The target is the hydrogenase assembly protein HypC.

Target sequence: MCLAVPMKVIEIDGNQAKVEMGGTMRTVGLDIIDPLPKVGDYVIVHAGFVINIIDEAEAQVILQDFQQMFGDDYEALI

Starting nanobody, numbered sequentially along the chain: QVQLQESGGGLVQAGGSLRLSCAASGSIDRIYSGGWYRQAPGKQREFVAISISRVTNSAGSVKGRFTISRDNAKNTVYLQMNSLEPEDTAVYYCNVEYMRGEYWGQGTQVTVSA

Here is the predicted structure of the unmutated complex.
């Protein structure tokens, strides 16, 4: 399952970024996003790609609902 | 099993409006996210808009013209498309995610003539 989830950009390297949520780190593609995010931005990641940039407040709302809906299994789902 | 029924596509003049609908049926409790993607001939599929929780977000190219919404009671996701341009011509795909499932629609053609 490739859920659309918010993550924070930690590092950018070419057309890839390292992103983080809840201690989990992923490398994701930037091939389909324009303009590119910056380090520190919150982004929506879907199917291994950044699809859009969101603000921190929006990211926290989504994460709260994700936790409520999926509980302790959320790390296994992302 | 879950089925998605897309509707609302078609041919429209530039400057016109269309409203796409994507109704999910079957064993669904609550939608986590509903979104729209599109693919024009010879191009990669691109993100259009997504509704996750109480947050909506759309691609910069459609911001201000397209509005995503959903009705959780009906398990339906909508895309209101205003001020359509020929560049919006594409097959539009609905994507719905819920607990333990992700589903894609079969696609609906939107054609915007000059």
């Amino acid at each position: 399952m490739c859920l659309a989830v918010p993550m924070k950009v930690i590092e950018i390297d070419g057309n890839q970024a390292k992103v983080e949520m809840g201690g989990t780190m992923r490398t994701v593609g930037l091939d389909i996003i324009d303009p590119l995010p910056k380090v520190g931005d919150y982004v929506i990641v879907h199917a291994g790609f950044v699809i859009n940039i969101i603000d921190e407040a929006e990211a926290q709302v989504i994460l709260q609902d994700f936790q409520q809906m999926f509980g302790d299994d959320y790390e296994a789902l992302i | 099993q879950v089925q998605l029924q897309e509707s609302g596509g078609g041919l429209v003049q530039a400057g016109g409006s269309l409203r796409l609908s994507c109704a999910a049926s079957g064993s669904i409790d609550r939608i986590y996210s509903g979104g729209w993607y599109r693919q024009a001939p010879g191009k990669q599929r691109e993100f259009v808009a997504i509704s996750i929780s109480r947050v909506t977000n759309s691609a910069g190219s459609v911001k201000g013209r397209f509005t995503i919404s959903r009705d959780n009671a009906k398990n339906t996701v909508y895309l209101q498309m205003n001020s359509l341009e020929p560049e919006d011509t594409a097959v539009y795909y609905c994507n719905v995610e819920y607990m333990r499932g992700e589903y894609w629609g079969q696609g609906t053609q939107v054609t915007v003539s000059a």

All structures and outcomes described here are computed predictions, and none was tested by experiment.

The first variant, S53A+Y98T+M99R, came out ahead of the starting nanobody in the prediction. In CDR2, S53 had hydrogen-bonded to the target's D65 and rested against I62, whereas alanine kept only its packing against D65. In CDR3, position 98 remained peripheral, and arginine at 99 extended methionine's contact with the target's F70 to M69. Arginine's long aliphatic stem can cover such hydrophobic helix residues, although no mutation could be credited individually. All three were carried forward as the parent sequence.

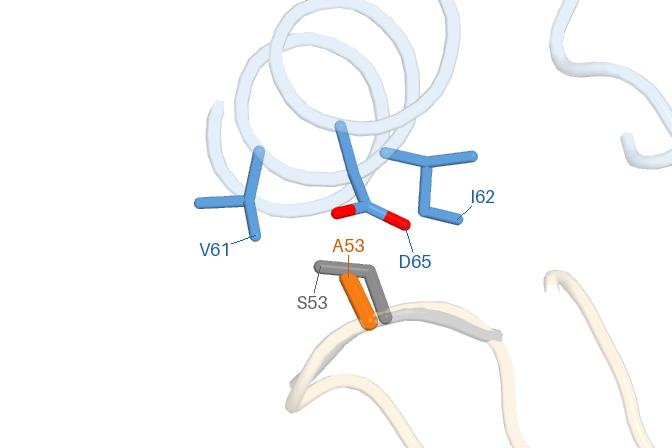
S53A beside the target's V61, I62 and D65, with the old side chain gray, the new one orange and target residues blue. Each close-up shows one of several predicted models, with close polar atoms joined by dashes; only those that persist from model to model count as bonds in the text.

E97D, in CDR3, caused a large predicted loss, and the variant could not be placed reliably on the target. E97 had hydrogen-bonded to the backbone of the target's L3 and A4 and to H46, while lying against L3. Aspartate keeps the charge but is one methylene shorter, so reach probably mattered in linking the N-terminal loop to the histidine.

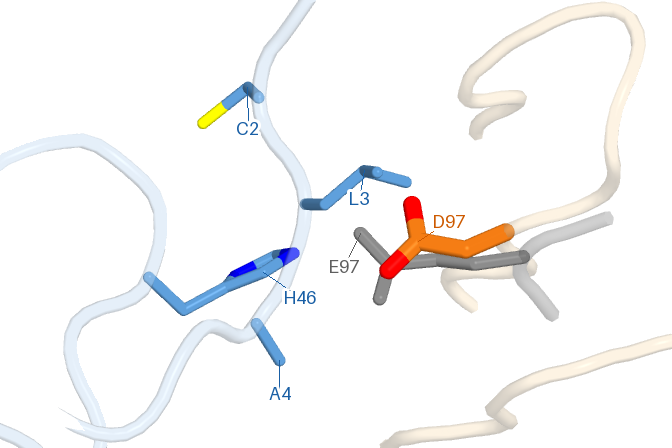
E97D with the target's C2, L3, A4 and H46.

With N57K, in CDR2, predicted binding was improved. Asparagine had hydrogen-bonded to the target's N52. Lysine gave up that bond but stayed against N52, reached I54 and formed a salt bridge with E58. A flexible chain with a positive tip appeared well suited to crossing a hydrophobic residue on the way to an acidic one. K57 joined the parent sequence.

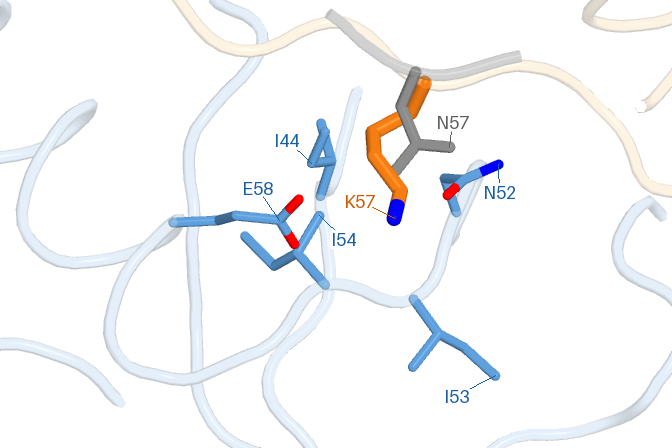
N57K with the target's I44, N52, I53, I54 and E58.

R99G made predicted binding much weaker, leaving no dependable binding geometry. In the parent sequence, R99 lay across the target's M69 and F70 and hydrogen-bonded to the M69 backbone. Glycine can supply neither that cover nor a side-chain donor, and it may also have loosened CDR3. Since methionine had also reached F70, the position seemed to need a long side chain.

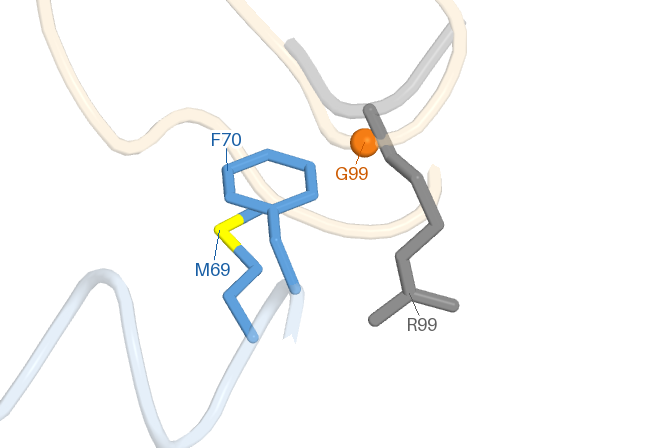
R99G next to the target's M69 and F70.

A53T+S58D+T98I came out far behind in the prediction. T53 restored a hydrogen bond to the target's D65, D58 kept serine's backbone bond to the target's N52, and I98 only grazed L3. Meanwhile, D65 changed salt-bridge partners, from the binder's R30 to its R54. That exchange, or the extra negative charge facing an acidic target, may have been costly, but the mutations could not be separated. The regained hydrogen bond was evidently not enough to compensate.

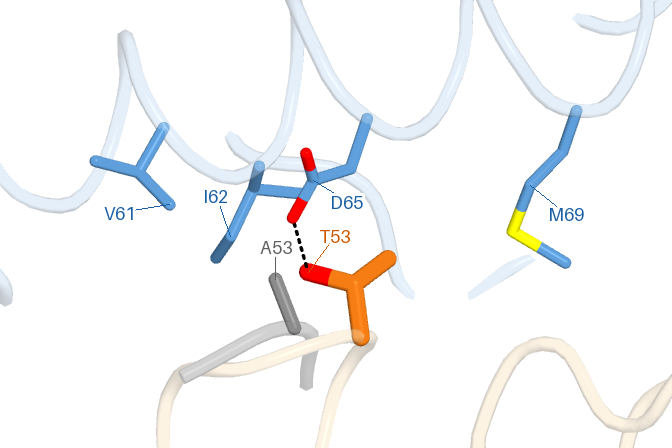
A53T with the target's V61, I62, D65 and M69.

The modelled interface deteriorated sharply with I31L+Y32I+V55Y, for which no trustworthy pose emerged. In CDR1, I31 had only brushed the target's M69, but Y32 had nestled among L3, F66, M69 and F70 and hydrogen-bonded to the A4 backbone. In CDR2, V55 had sat against the target's E58, V61 and I62. Removing the aromatic ring at 32 and crowding the helix at 55 were both plausible causes.

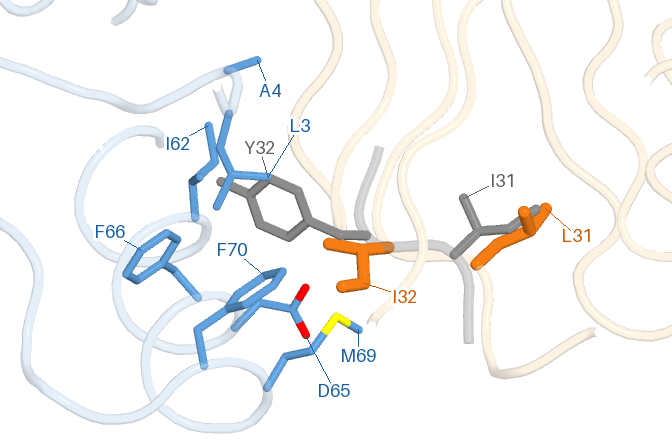
Y32I and I31L, laid onto the parent sequence's pose, with the target's L3, A4, I62, D65, F66, M69 and F70.

V55W on its own produced a large predicted loss. Tryptophan kept contact with the target's E58 and I62, traded V61 for I44 and hydrogen-bonded to E58, but the nanobody shifted. The binder's Y32 lost its bond to the A4 backbone, and R30 left the target's D65 for F70 and D73, now meeting M69 through a backbone hydrogen bond. The indole was probably too large for valine's space, so its local contacts came at the expense of those in CDR1.

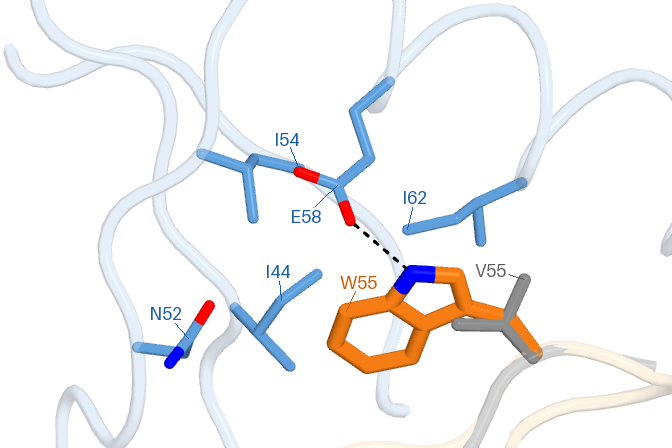
V55W, with the old binder laid onto the new pose, among the target's I44, N52, I54, E58 and I62.

Predicted binding was greatly reduced by Y32E, and the model found no convincing complex. The mutation replaced the ring that had filled the space among the target's L3, F66, M69 and F70 with a carboxylate. Burying a charge there is expensive, and glutamate cannot donate a hydrogen bond as the tyrosine hydroxyl can. This single change showed how heavily the predicted interface depended on position 32.

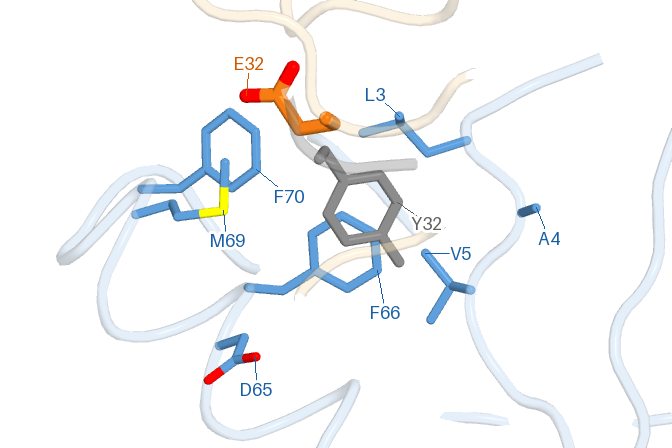
Y32E with the target's L3, A4, V5, D65, F66, M69 and F70.

K57Y fell far behind the parent sequence in the prediction. Tyrosine kept the contacts with the target's N52 and I54 and spread onto I44, E58 and I62, but replaced the E58 salt bridge with a hydrogen bond. The pose moved: the binder's I50 met the target's I51, while its R30, F47 and R54 lost their contacts with D65, N52 and V61, respectively. Broader local packing apparently could not pay for the lost charge pair and the displacement.

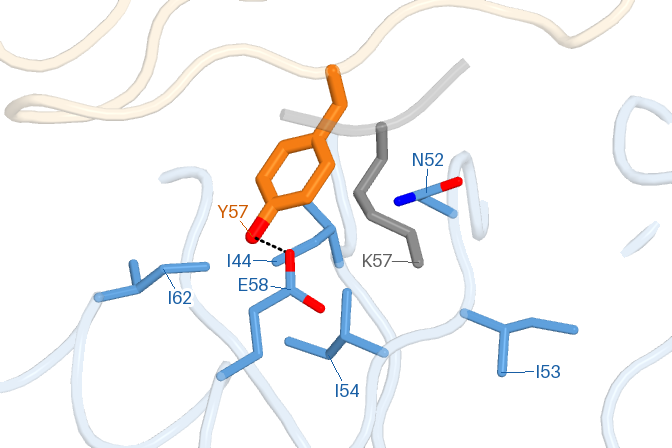
K57Y with the target's I44, N52, I53, I54, E58 and I62.

For R54Y+K57Y+N95T, predicted binding was weaker. Y57 again covered a broad patch without a salt bridge to the target's E58. Y54 made no lasting contact where arginine had touched V61, and position 95 stayed at the fringe of the target's H46. The binder's V55 also came away from V61 and I62, although A53 gained I62. The loss was milder than with K57Y alone, but the contacts did not reveal which companion mutation softened it.

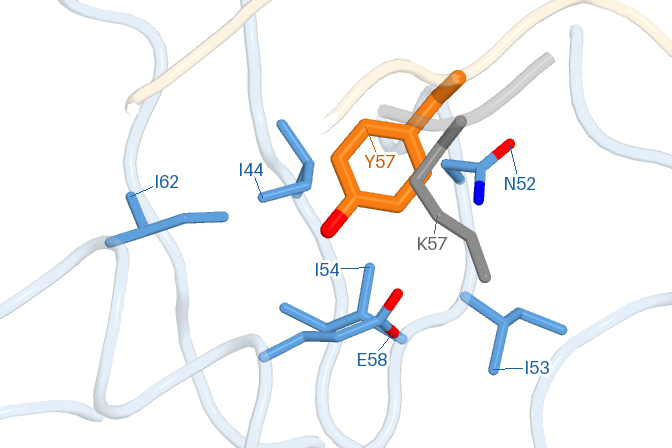
K57Y in the combined variant, with the target's I44, N52, I53, I54, E58 and I62.

R30N+Y32I+E102N brought a large predicted loss, with no reliable placement of the nanobody. It removed the charge with which R30 had paired with the target's D65, took away the Y32 ring and hydroxyl, and neutralized E102, a CDR3 hydrogen-bond partner of the target's H46. Y32I was a likely contributor, given the result for Y32E, so the individual importance of R30 and E102 remained open.

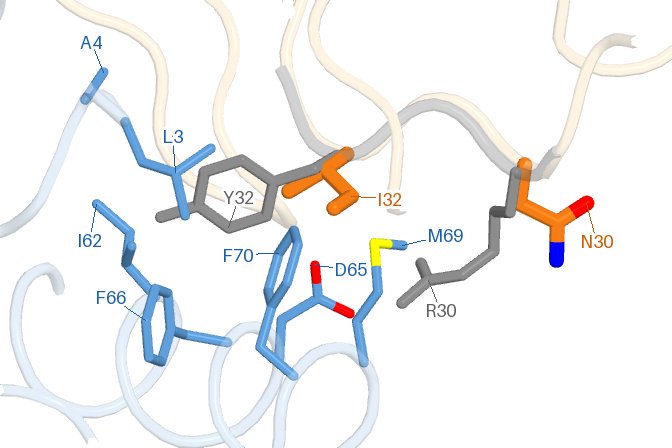
Y32I and R30N, laid onto the parent sequence's pose, with the target's L3, A4, I62, D65, F66, M69 and F70.

With Y32W, the modelled interface deteriorated, though less than with glutamate. Tryptophan preserved the hydrogen bond to the target's A4 backbone and the contacts with F66, M69 and F70, but leaned away from L3 toward I62 and D65. The D65 salt bridge again passed from the binder's R30 to R54. An aromatic donor thus seemed able to hold the site, while the larger ring probably disturbed its neighbors.

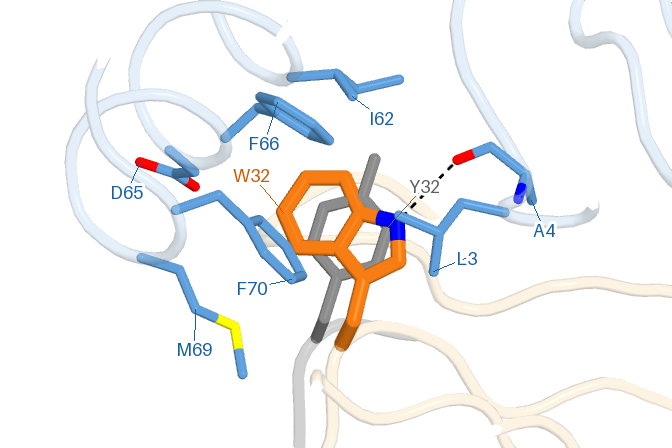
Y32W with the target's L3, A4, I62, D65, F66, M69 and F70.

R54G, in CDR2, gave a predicted gain. Arginine had rested against the target's V61, and glycine made no steady contact of its own. Instead, the binder's A53 gained V61 and I62, while V55 let go of V61. Glycine may have allowed the loop to settle differently against the helix, a freedom that tyrosine would not have offered. G54 was kept in the parent sequence.

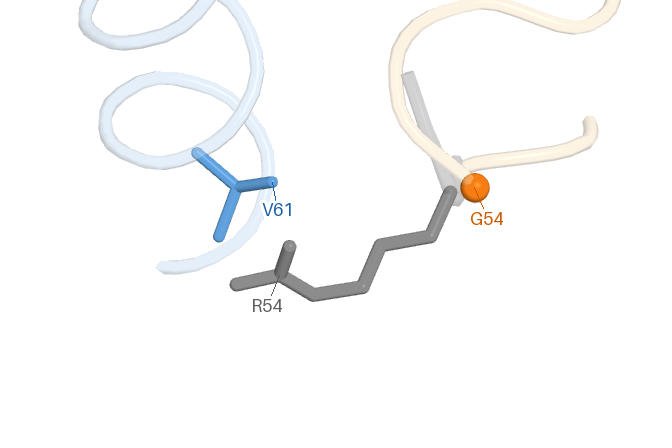
R54G near the target's V61.

G101I, in CDR3, came out behind in the prediction. Glycine had only skimmed the target's M1, and isoleucine found no stable partner. Farther away, the binder's A53 lost I62 and V55 returned to V61. The local contacts did not explain the loss, though a branched side chain may have strained a loop shape that glycine permitted.

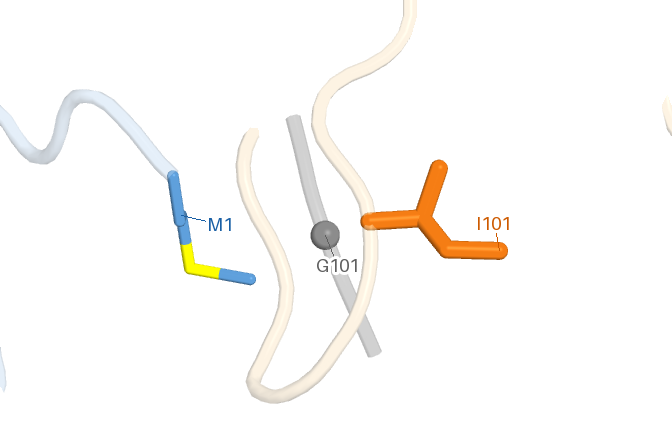
G101I near the target's M1.

S58H left predicted binding essentially unchanged. This CDR2 position bonded to the target's N52 through its backbone, which histidine did equally well. The binder's I52 lost its contact with the target's A4 without evident cost. The mutation was not carried forward.

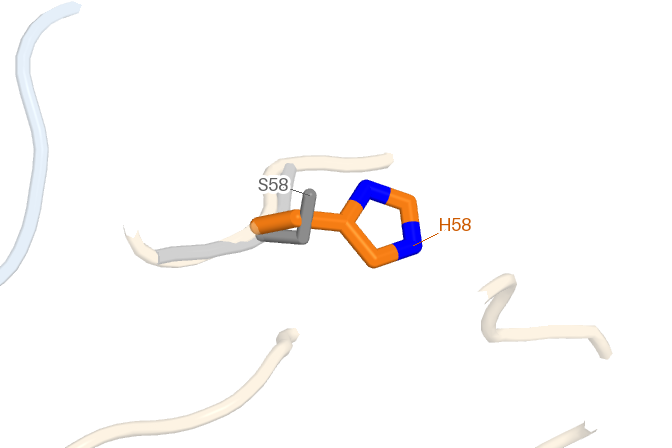
S58H, with no target residue close enough to be drawn.

With N95D, predicted binding was also about the same. Both side chains, at the base of CDR3, lay at the very edge of the target's H46, and the added charge produced no new interaction. The parent sequence retained asparagine.

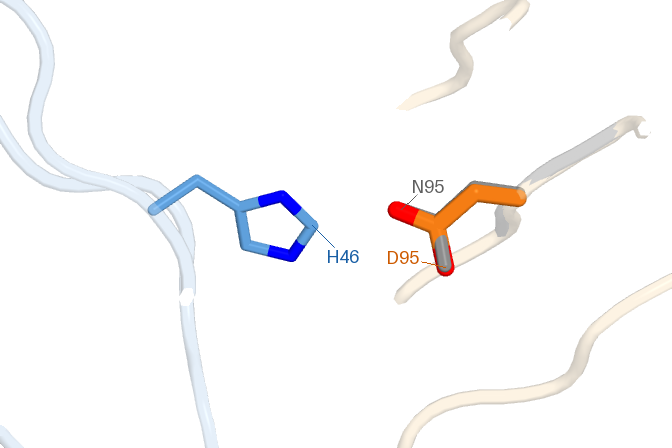
N95D near the target's H46.

The best design overall carried S53A+R54G+N57K+Y98T+M99R. Its predicted binding was much stronger than that of the starting nanobody, and its modelled interface was of moderate confidence.

Final sequence: QVQLQESGGGLVQAGGSLRLSCAASGSIDRIYSGGWYRQAPGKQREFVAISIAGVTKSAGSVKGRFTISRDNAKNTVYLQMNSLEPEDTAVYYCNVETRRGEYWGQGTQVTVSA

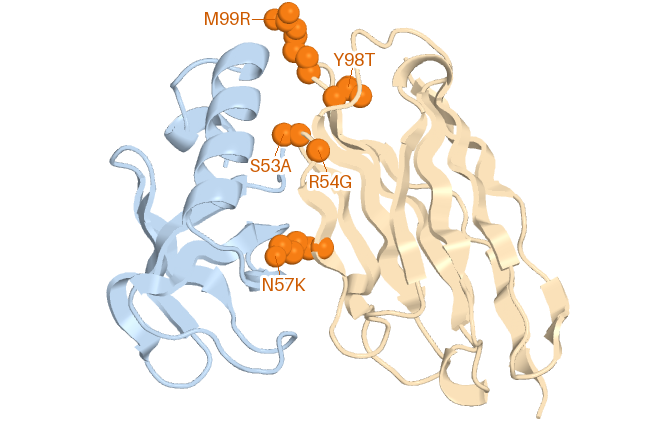
The whole final complex, with the target pale blue, the binder pale orange and side chains that differ from the start as orange spheres.

Against HypC, the predictions favored tyrosine at binder position 32, with its ring against the target's F66, M69 and F70 and a hydrogen bond to the A4 backbone. They favored full-length glutamate at 97 to link the target's N-terminal loop with H46, a long side chain such as arginine at 99 beside M69, and lysine at 57 to pair with E58. Along the target's helix at V61 and I62, the best CDR2 was compact, with A53, G54 and V55, and glycine was also preferred to isoleucine at 101 in CDR3.

Other contacts supported the final model without being tested individually. The binder's R30 paired with the target's D65, its Y37, E102 and W104 surrounded H46, and its F47, I50 and I52 met the target's I51, N52, A4 and I62. Binder positions 58 and 95 each tolerated a substitution without benefit. The predictions argued against shortening 97, stripping the side chain from 99, replacing tyrosine at 32, and putting bulky aromatics at 55 or 57, where new local contacts came with a displaced nanobody.